User: An arginine on a strand of the target, barstar from an unclassified Microbulbifer, meets both interface helices of a 68-residue minibinder. How do substitutions in the binder affect this site?

Target: MGLEPSLHGASLRLQMRTLVHNKSMSKFIVDCTNIKSEEEFWDKYLSSVDTVEGDLFGRNLDALWDALHAGGPGAPIEGTKLISVRNSDSLKSFREGLFYDHLKQISYDLRSDPGSLLSFRVL

Starting binder: MKLTDKQWEQITEMGFKELSILYDVGELTDEVVDSIVDDYSKDWGGDKKELKEYWDLMKAIVEKRKAA

Backbone model:
């Protein structure tokens, strides 16, 4: 009934579909079971998380940090509240543990950022 | 090692924020809280038992606030 001017160019069906999509996609699970390389982790991230400009994502930890805290290629879609990396023990062999440790540092840095509404968990 | 008052204030403020996010998406679990406690113990050297008790208290507070 009360359409806002900001919704002018969209049909009611598209508006409702967008709202349902946004609510159901508030979290993403990155399941690391059987991941054997960093490239497989980046493949899993991009297939598990609905990202902006994922084809331009740099596929490295610095690019992930930039995406999660500042936006840009590889960032989750707007409205995302949680990215949960699960079964992460498989990642501990990469760079003799430094890859996993860097992911944990990203999680901590996001939690410590008062402007961030995104939780990044490594389980 | 003892955490400073400023570190406890940071834990309180940022902790309630993140636990609220986790609750809202159905992911506020003991496993997640234990992971956070381990991170603080590793990074800041705080006593793990003390950290666990504090984070469990914050979790309980978030659960009460959100359930009300």
């Amino acid at each position: 009934m009360g359409l806002e001017p900001s919704l002018h160019g969209a049909s009611l069906r598209l508006q409702m579909r967008t709202l349902v999509h946004n609510k159901s996609m508030s979290k993403f699970i990155v399941d690391c079971t059987n991941i054997k390389s960093e490239e497989e982790f980046w493949d899993k991230y991009l297939s598990s998380v609905d990202t902006v400009e994922g084809d331009l994502f740099g596929r490295n930890l610095d690019a992930l940090w930039d995406a999660l805290h500042a936006g840009g290629p590889g960032a989750p879609i707007e409205g995302t509240k949680l990215i949960s990396v699960r079964n992460s023990d498989s990642l501990k062999s990469f760079r003799e543990g430094l890859f996993y440790d860097h992911l944990k540092q990203i999680s901590y840095d996001l939690r410590s950022d008062p402007g961030s509404l995104l939780s990044f968990r490594v389980l | 090692m003892k955490l400073t008052d400023k570190q406890w204030e940071q834990i309180t403020e940022m902790g309630f924020k993140e636990l609220s996010i986790l609750y809202d998406v159905g992911e506020l679990t003991d496993e997640v809280v234990d992971s956070i406690v381990d991170d603080y113990s590793k990074d800041w050297g705080g006593d793990k038992k003390e950290l666990k008790e504090y984070w469990d208290l914050m979790k309980a507070i978030v659960e009460k606030r959100k359930a009300a």

Reply: That arginine is the target's R121. Its neighbors include K104, Y108 and R111 on a helix, and L82 and L123 on strands. All structures here are generated by a model, and effects on binding are computed from them, not measured. Each mutant is compared with the baseline, the best design so far.

User: What about S35->E with I36->Q? In binder helix 2, S35 hydrogen-bonds to target K104 and R121, and I36 rests against R121.

Reply: The pair is predicted to weaken binding. The model cannot place the mutant reliably, so there are no new contacts to read. Glutamate suits the local charge, but these longer side chains may fit poorly.

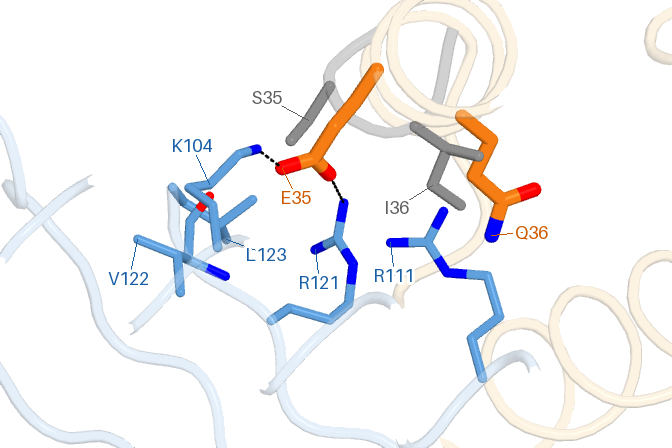
S35->E and I36->Q near target K104, R111 and R121, with old side chains gray, new ones orange and target residues blue. In every panel, a dashed line is a polar contact in that particular model; the text follows the consensus of the predictions, so the two can differ.

User: And V25->T with E27->D? V25, in helix 1, touches target K81 and L82 and makes a backbone hydrogen bond to target K27. The binder's loop residue E27 touches L82 and forms salt bridges with target K27 and R86.

Reply: The predicted effect is negative, and the binding mode is uncertain. Threonine makes a hydrophobic contact more polar, while aspartate may not reach as glutamate does.

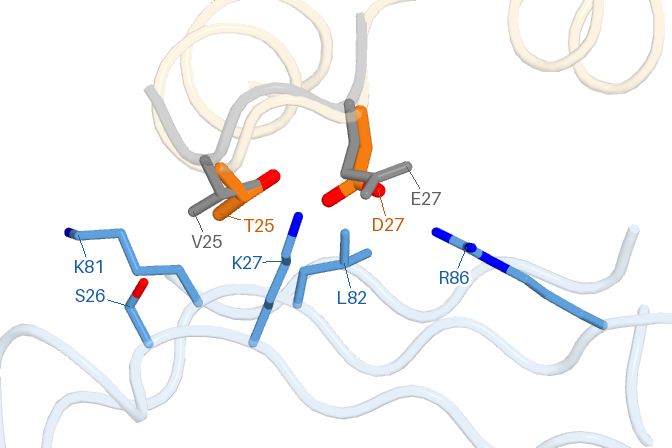
V25->T and E27->D, overlaid on the baseline pose, near target K27, K81, L82 and R86.

User: How does Q10->E with V25->R fare? Q10, in helix 1, hydrogen-bonds to target Y108 and S112, and V25 sits against K81 and L82.

Reply: This mutant is far less likely to bind, by the model, and finds no dependable position. Arginine beside the target's lysines could be repelled, though Q10->E may also contribute.

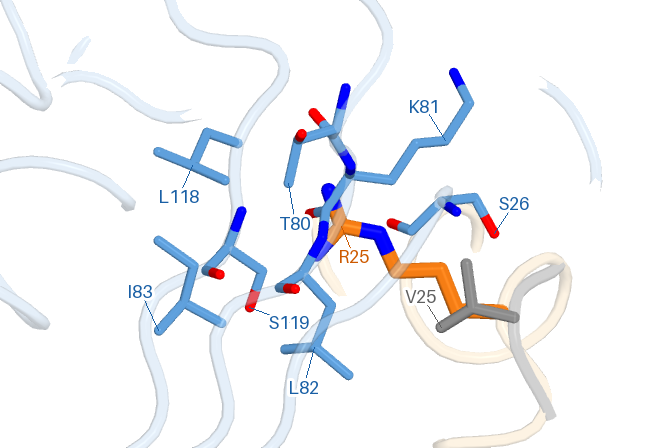
V25->R, overlaid on the baseline pose, near target S26, K81 and L82.

User: What of E18->L with I36->M? E18, in helix 1, forms salt bridges with target R111 and R121 and hydrogen-bonds to S119. I36 lies against R121.

Reply: They are predicted to impair binding severely, with no trustworthy complex emerging. Leucine can neither balance the arginines' charge nor accept serine's hydrogen bond, a plausible cost whatever methionine does.

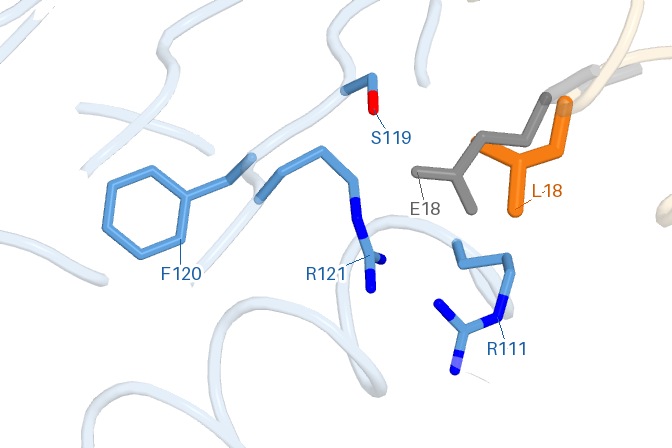
E18->L, overlaid on the baseline pose, near target R111, S119 and R121.

User: Suppose E18->Y comes with Y40->K. Both old residues engage target R111, and Y40, in helix 2, also leans on Y108.

Reply: The predicted effect is strongly negative, and the arrangement is unresolved. Removing an acid and adding a base probably works against this positively charged patch.

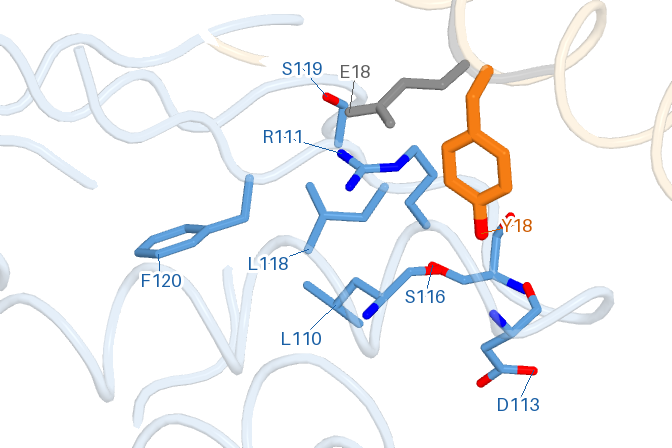
E18->Y, overlaid on the baseline pose, near target L110, R111 and S119.

User: And E18->D with L22->M? E18 pairs with the target's arginines, and L22, in helix 1, touches target L82 and R121.

Reply: By the model, binding becomes much less likely, and no credible pose results. Aspartate keeps the charge but is shorter, so reach may matter. Methionine could also fit less well than leucine.

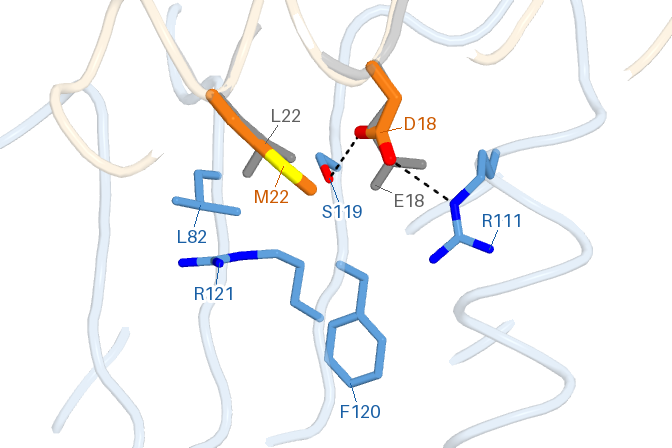
E18->D and L22->M near target L82, R111, S119 and R121.

User: What happens with I36->R and D43->H, both in helix 2? I36 contacts target R121, while D43 only grazes Y108.

Reply: These substitutions are predicted to weaken binding greatly, leaving the placement in doubt. An arginine facing the target's arginines is a likely source of repulsion, and the binder loses an acid too.

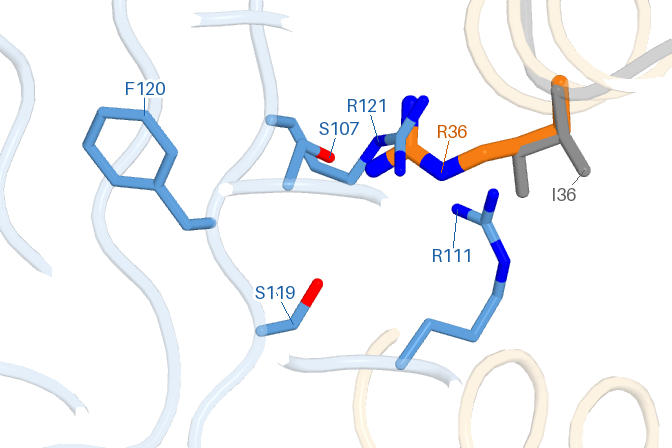
I36->R, overlaid on the baseline pose, near target R111 and R121.

User: Consider Q10->K with E50->R. Q10 hydrogen-bonds to target Y108 and S112, and E50, in helix 3, has no consistent target contact.

Reply: This pair is predicted to improve binding and becomes the baseline. K10 just brushes S112, and R50 still has no steady partner. Elsewhere, binder K17 gains a hydrogen bond to the backbone of target P114, binder E31 meets L123, and the hydrogen bond from binder S35 to K104 becomes a backbone one. The substituted residues' own contacts do not explain the gain.

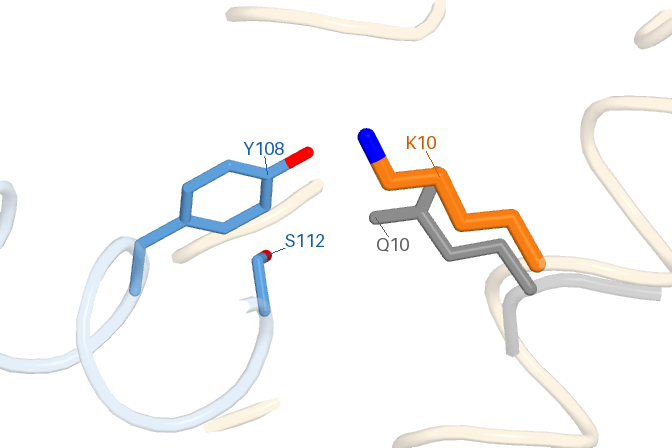
Q10->K near target Y108 and S112.

User: From that baseline, what about V25->M with D43->E? V25 touches target K81 and L82, and D43 skims Q105 and Y108.

Reply: The predicted effect is negative. The methionine adds contact with target S26 and K27, including a backbone hydrogen bond, and E43 hydrogen-bonds to Q105 and settles against Y108. However, binder M14 loses R111 and S112, and binder K17 loses the backbone of D113. The larger side chains may shift helix 1, trading local gains for distant losses.

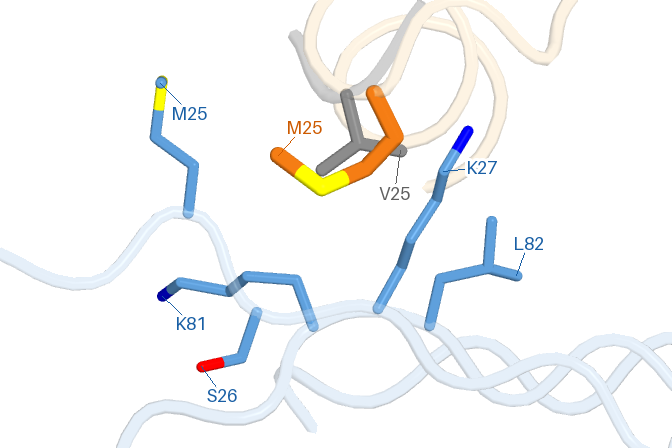
V25->M near target S26, K27, K81 and L82.

User: How about F16->Y with L22->F, in helix 1? F16 has no regular target contact, and L22 sits against target L82 and R121.

Reply: Binding is predicted to weaken sharply, and the model settles on no clear complex. A rigid ring may crowd leucine's place, although an indirect effect of the tyrosine remains possible.

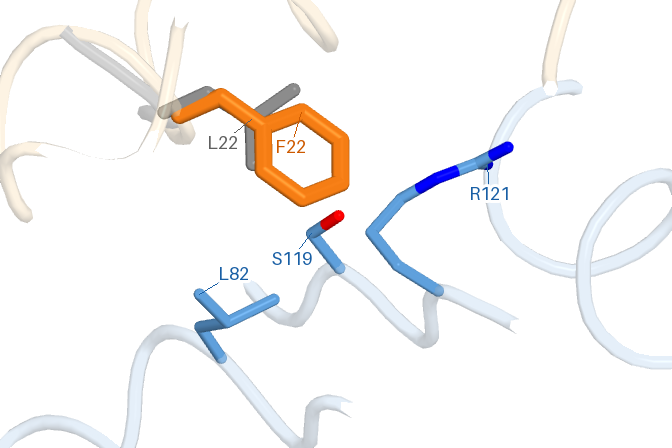
L22->F, overlaid on the baseline pose, near target L82, S119 and R121.

User: And L22->R with I36->M? L22 touches target L82 and R121, and in this baseline I36 touches R111 and R121.

Reply: The mutant is much less likely to bind, by the model, with no reliable docking. Arginine brings a positive charge between a leucine and another arginine, which is probably costly. Methionine's share is unknown.

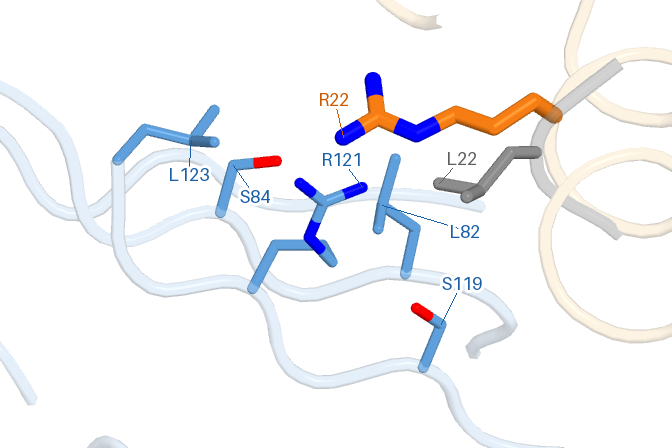
L22->R near target L82, S119 and R121.

User: What do K17->R and V25->D do? K17, in helix 1, hydrogen-bonds to the backbone of target D113, P114 and S116. V25 rests on K81 and L82.

Reply: They are predicted to impair binding heavily, and the geometry is uncertain. Arginine's broad tip may not suit that loop, and aspartate gives up a hydrophobic contact with L82 despite the lysine nearby.

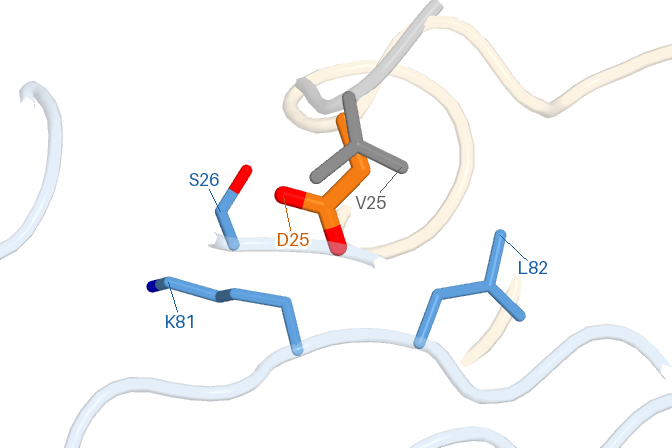
V25->D, overlaid on the baseline pose, near target S26, K81 and L82.

User: What about K10->M with K17->I? K10 lightly touches target S112, and K17 bonds to the loop just beyond it.

Reply: The model makes this mutant less likely to bind. M10 only skims Y108, and I17 has no lasting contact. Binder S35 regains its earlier bond to K104, but binder M14, L22 and E31 lose R111, R121 and L123, respectively. Isoleucine's side chain cannot donate hydrogen bonds, so an anchor for helix 1 is probably gone.

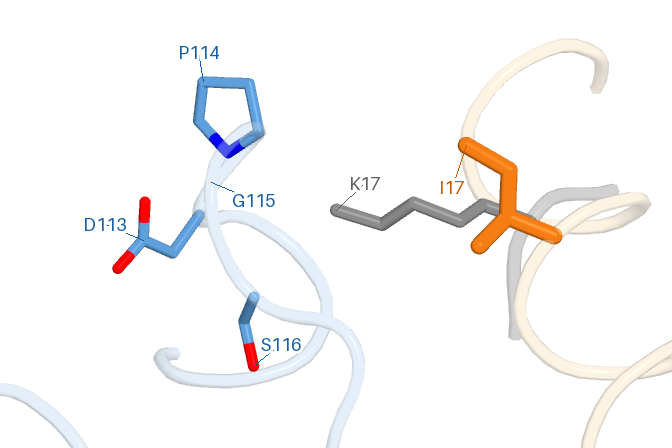
K17->I near target D113, P114 and S116.

User: And I21->V with E31->M? I21, in helix 1, contacts target K81 and L117, while E31, in helix 2, contacts L123.

Reply: Together they are predicted to weaken binding. V21 keeps K81 but no longer reaches L117, and M31 makes only glancing contact with L123. Thinner packing at both places is the likely cause.

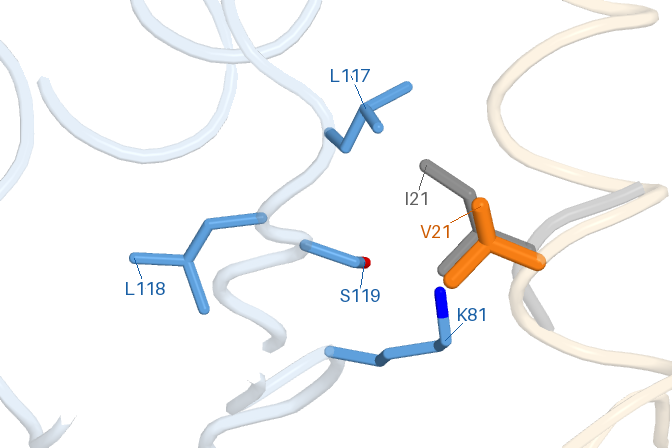
I21->V near target K81 and L117.

User: How does K10->M do with D39->S? K10 brushes target S112. D39, in helix 2, forms salt bridges with K104, R111 and R121 and touches Y108.

Reply: The predicted effect is large and negative, with no convincing pose. K10->M also appears in the milder setback with K17->I, which points toward the serine, presumably because it leaves the basic cluster without a central acid.

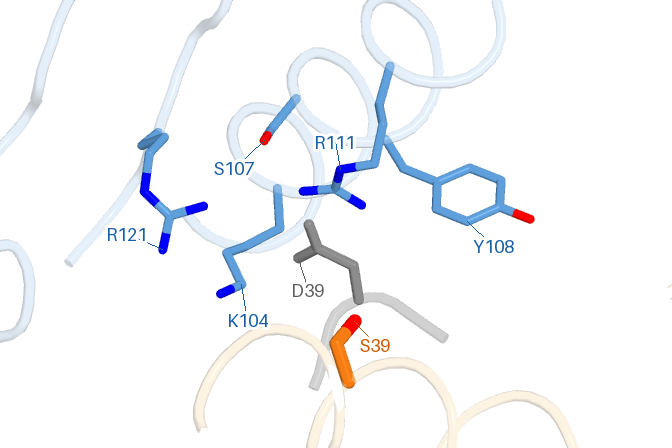
D39->S near target K104, Y108, R111 and R121.

User: What of E27->Q with Y40->Q? Binder E27 pairs with target K27 and R86 and touches L82. Y40 lies against Y108 and R111, hydrogen-bonding to the latter.

Reply: This combination is predicted to impair binding. Q27 keeps only L82, and Q40 hardly reaches either partner. Binder E31 leaves L123 for a salt bridge with R86, binder L22 loses R121, and binder S35 loses its backbone bond to K104. The amides apparently replace neither the charge nor the aromatic surface.

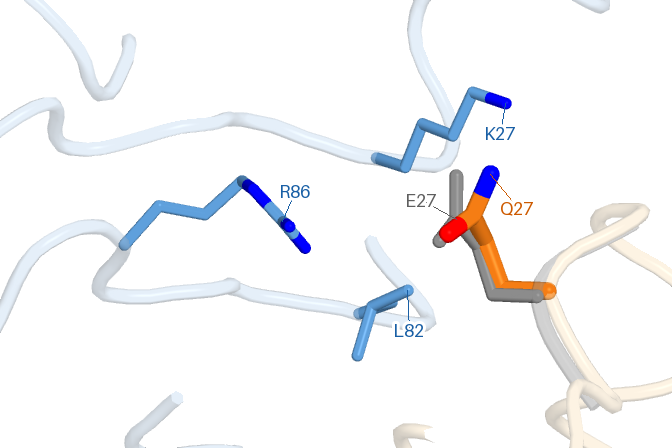
E27->Q near target K27, L82 and R86.

User: And S35->D with I36->D? S35 hydrogen-bonds to target R121 and, through a backbone bond, K104. I36 rests against R111 and R121.

Reply: The pair is predicted to strengthen binding greatly and becomes the baseline. D35 forms salt bridges with K104, R111 and R121 and touches L123, while D36 pairs with both arginines. Binder V25 adds contact with target K27, and binder D43 hydrogen-bonds to and rests on Y108. Binder M14 loses R111, K17 loses its bond to P114, and E18 loses its salt bridge to R111.

Short acids seem to match this cluster in both charge and spacing, unlike the earlier glutamate and glutamine pair. Neither aspartate can be credited alone.

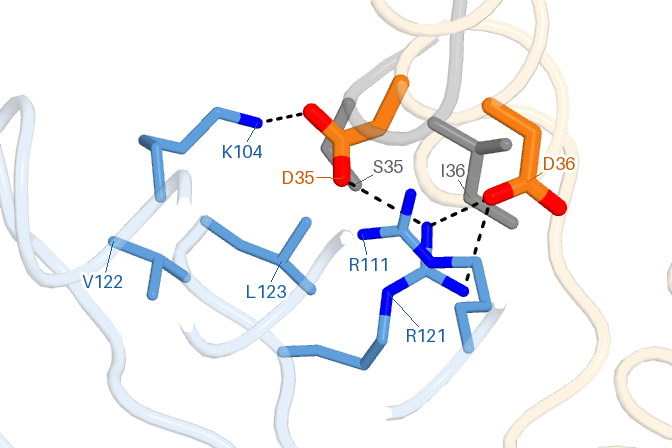
S35->D and I36->D near target K104, R111, R121 and L123.

User: With those in place, what about M14->L and E18->L? M14, in helix 1, touches target S112. E18 touches R111, hydrogen-bonds to S119 and forms a salt bridge with R121.

Reply: Binding is far less likely, by the model, and the pose becomes unreliable. The added aspartates apparently cannot stand in for E18, though M14->L may share the cost.

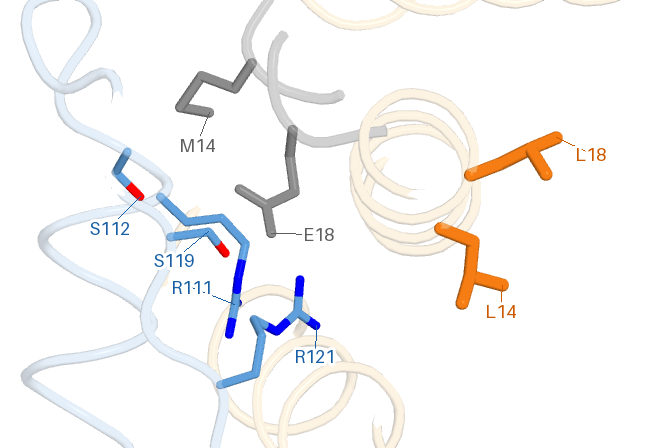
E18->L and M14->L, overlaid on the baseline pose, near target R111, S112, S119 and R121.

User: Which design comes out best overall?

Reply: The one carrying Q10->K, S35->D, I36->D and E50->R. It is predicted to bind far better than the starting design, with a confidently modelled interface.

Its sequence: MKLTDKQWEKITEMGFKELSILYDVGELTDEVVDDDVDDYSKDWGGDKKRLKEYWDLMKAIVEKRKAA

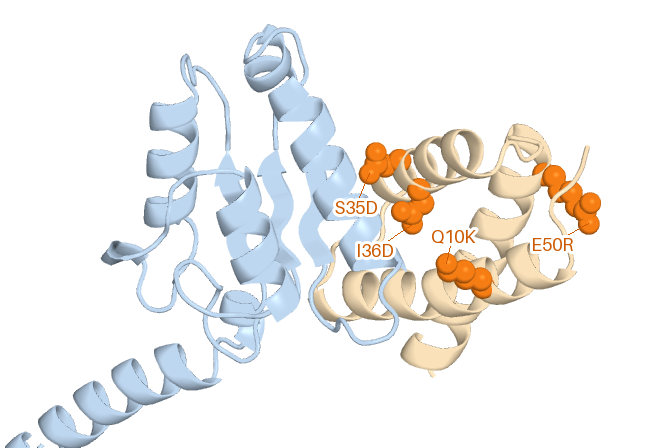
The whole final complex, with the target pale blue, the binder pale orange and side chains that differ from the start as orange spheres.

User: What does this target want from a binder?

Reply: The predictions favor acids facing the target's K104, R111 and R121: aspartates at binder positions 35, 36 and 39, and glutamate at 18. Every mutant replacing E18 has much weaker predicted binding, even the one with aspartate. Binder E27 supplies another acid for target K27 and R86.

Around these, they favor aliphatic side chains, binder I21, L22 and V25, against target K81, L82 and L117. Binder K17 suits the backbone of the target's D113 to S116 loop, and aromatic Y40 suits target Y108.

The predictions argue against positive charge at binder positions 22, 25, 36 and 40, neutralizing the interface acids, added bulk at 22 or 25, and a smaller residue at 21. Because the substitutions come in pairs, each single-position preference remains an inference.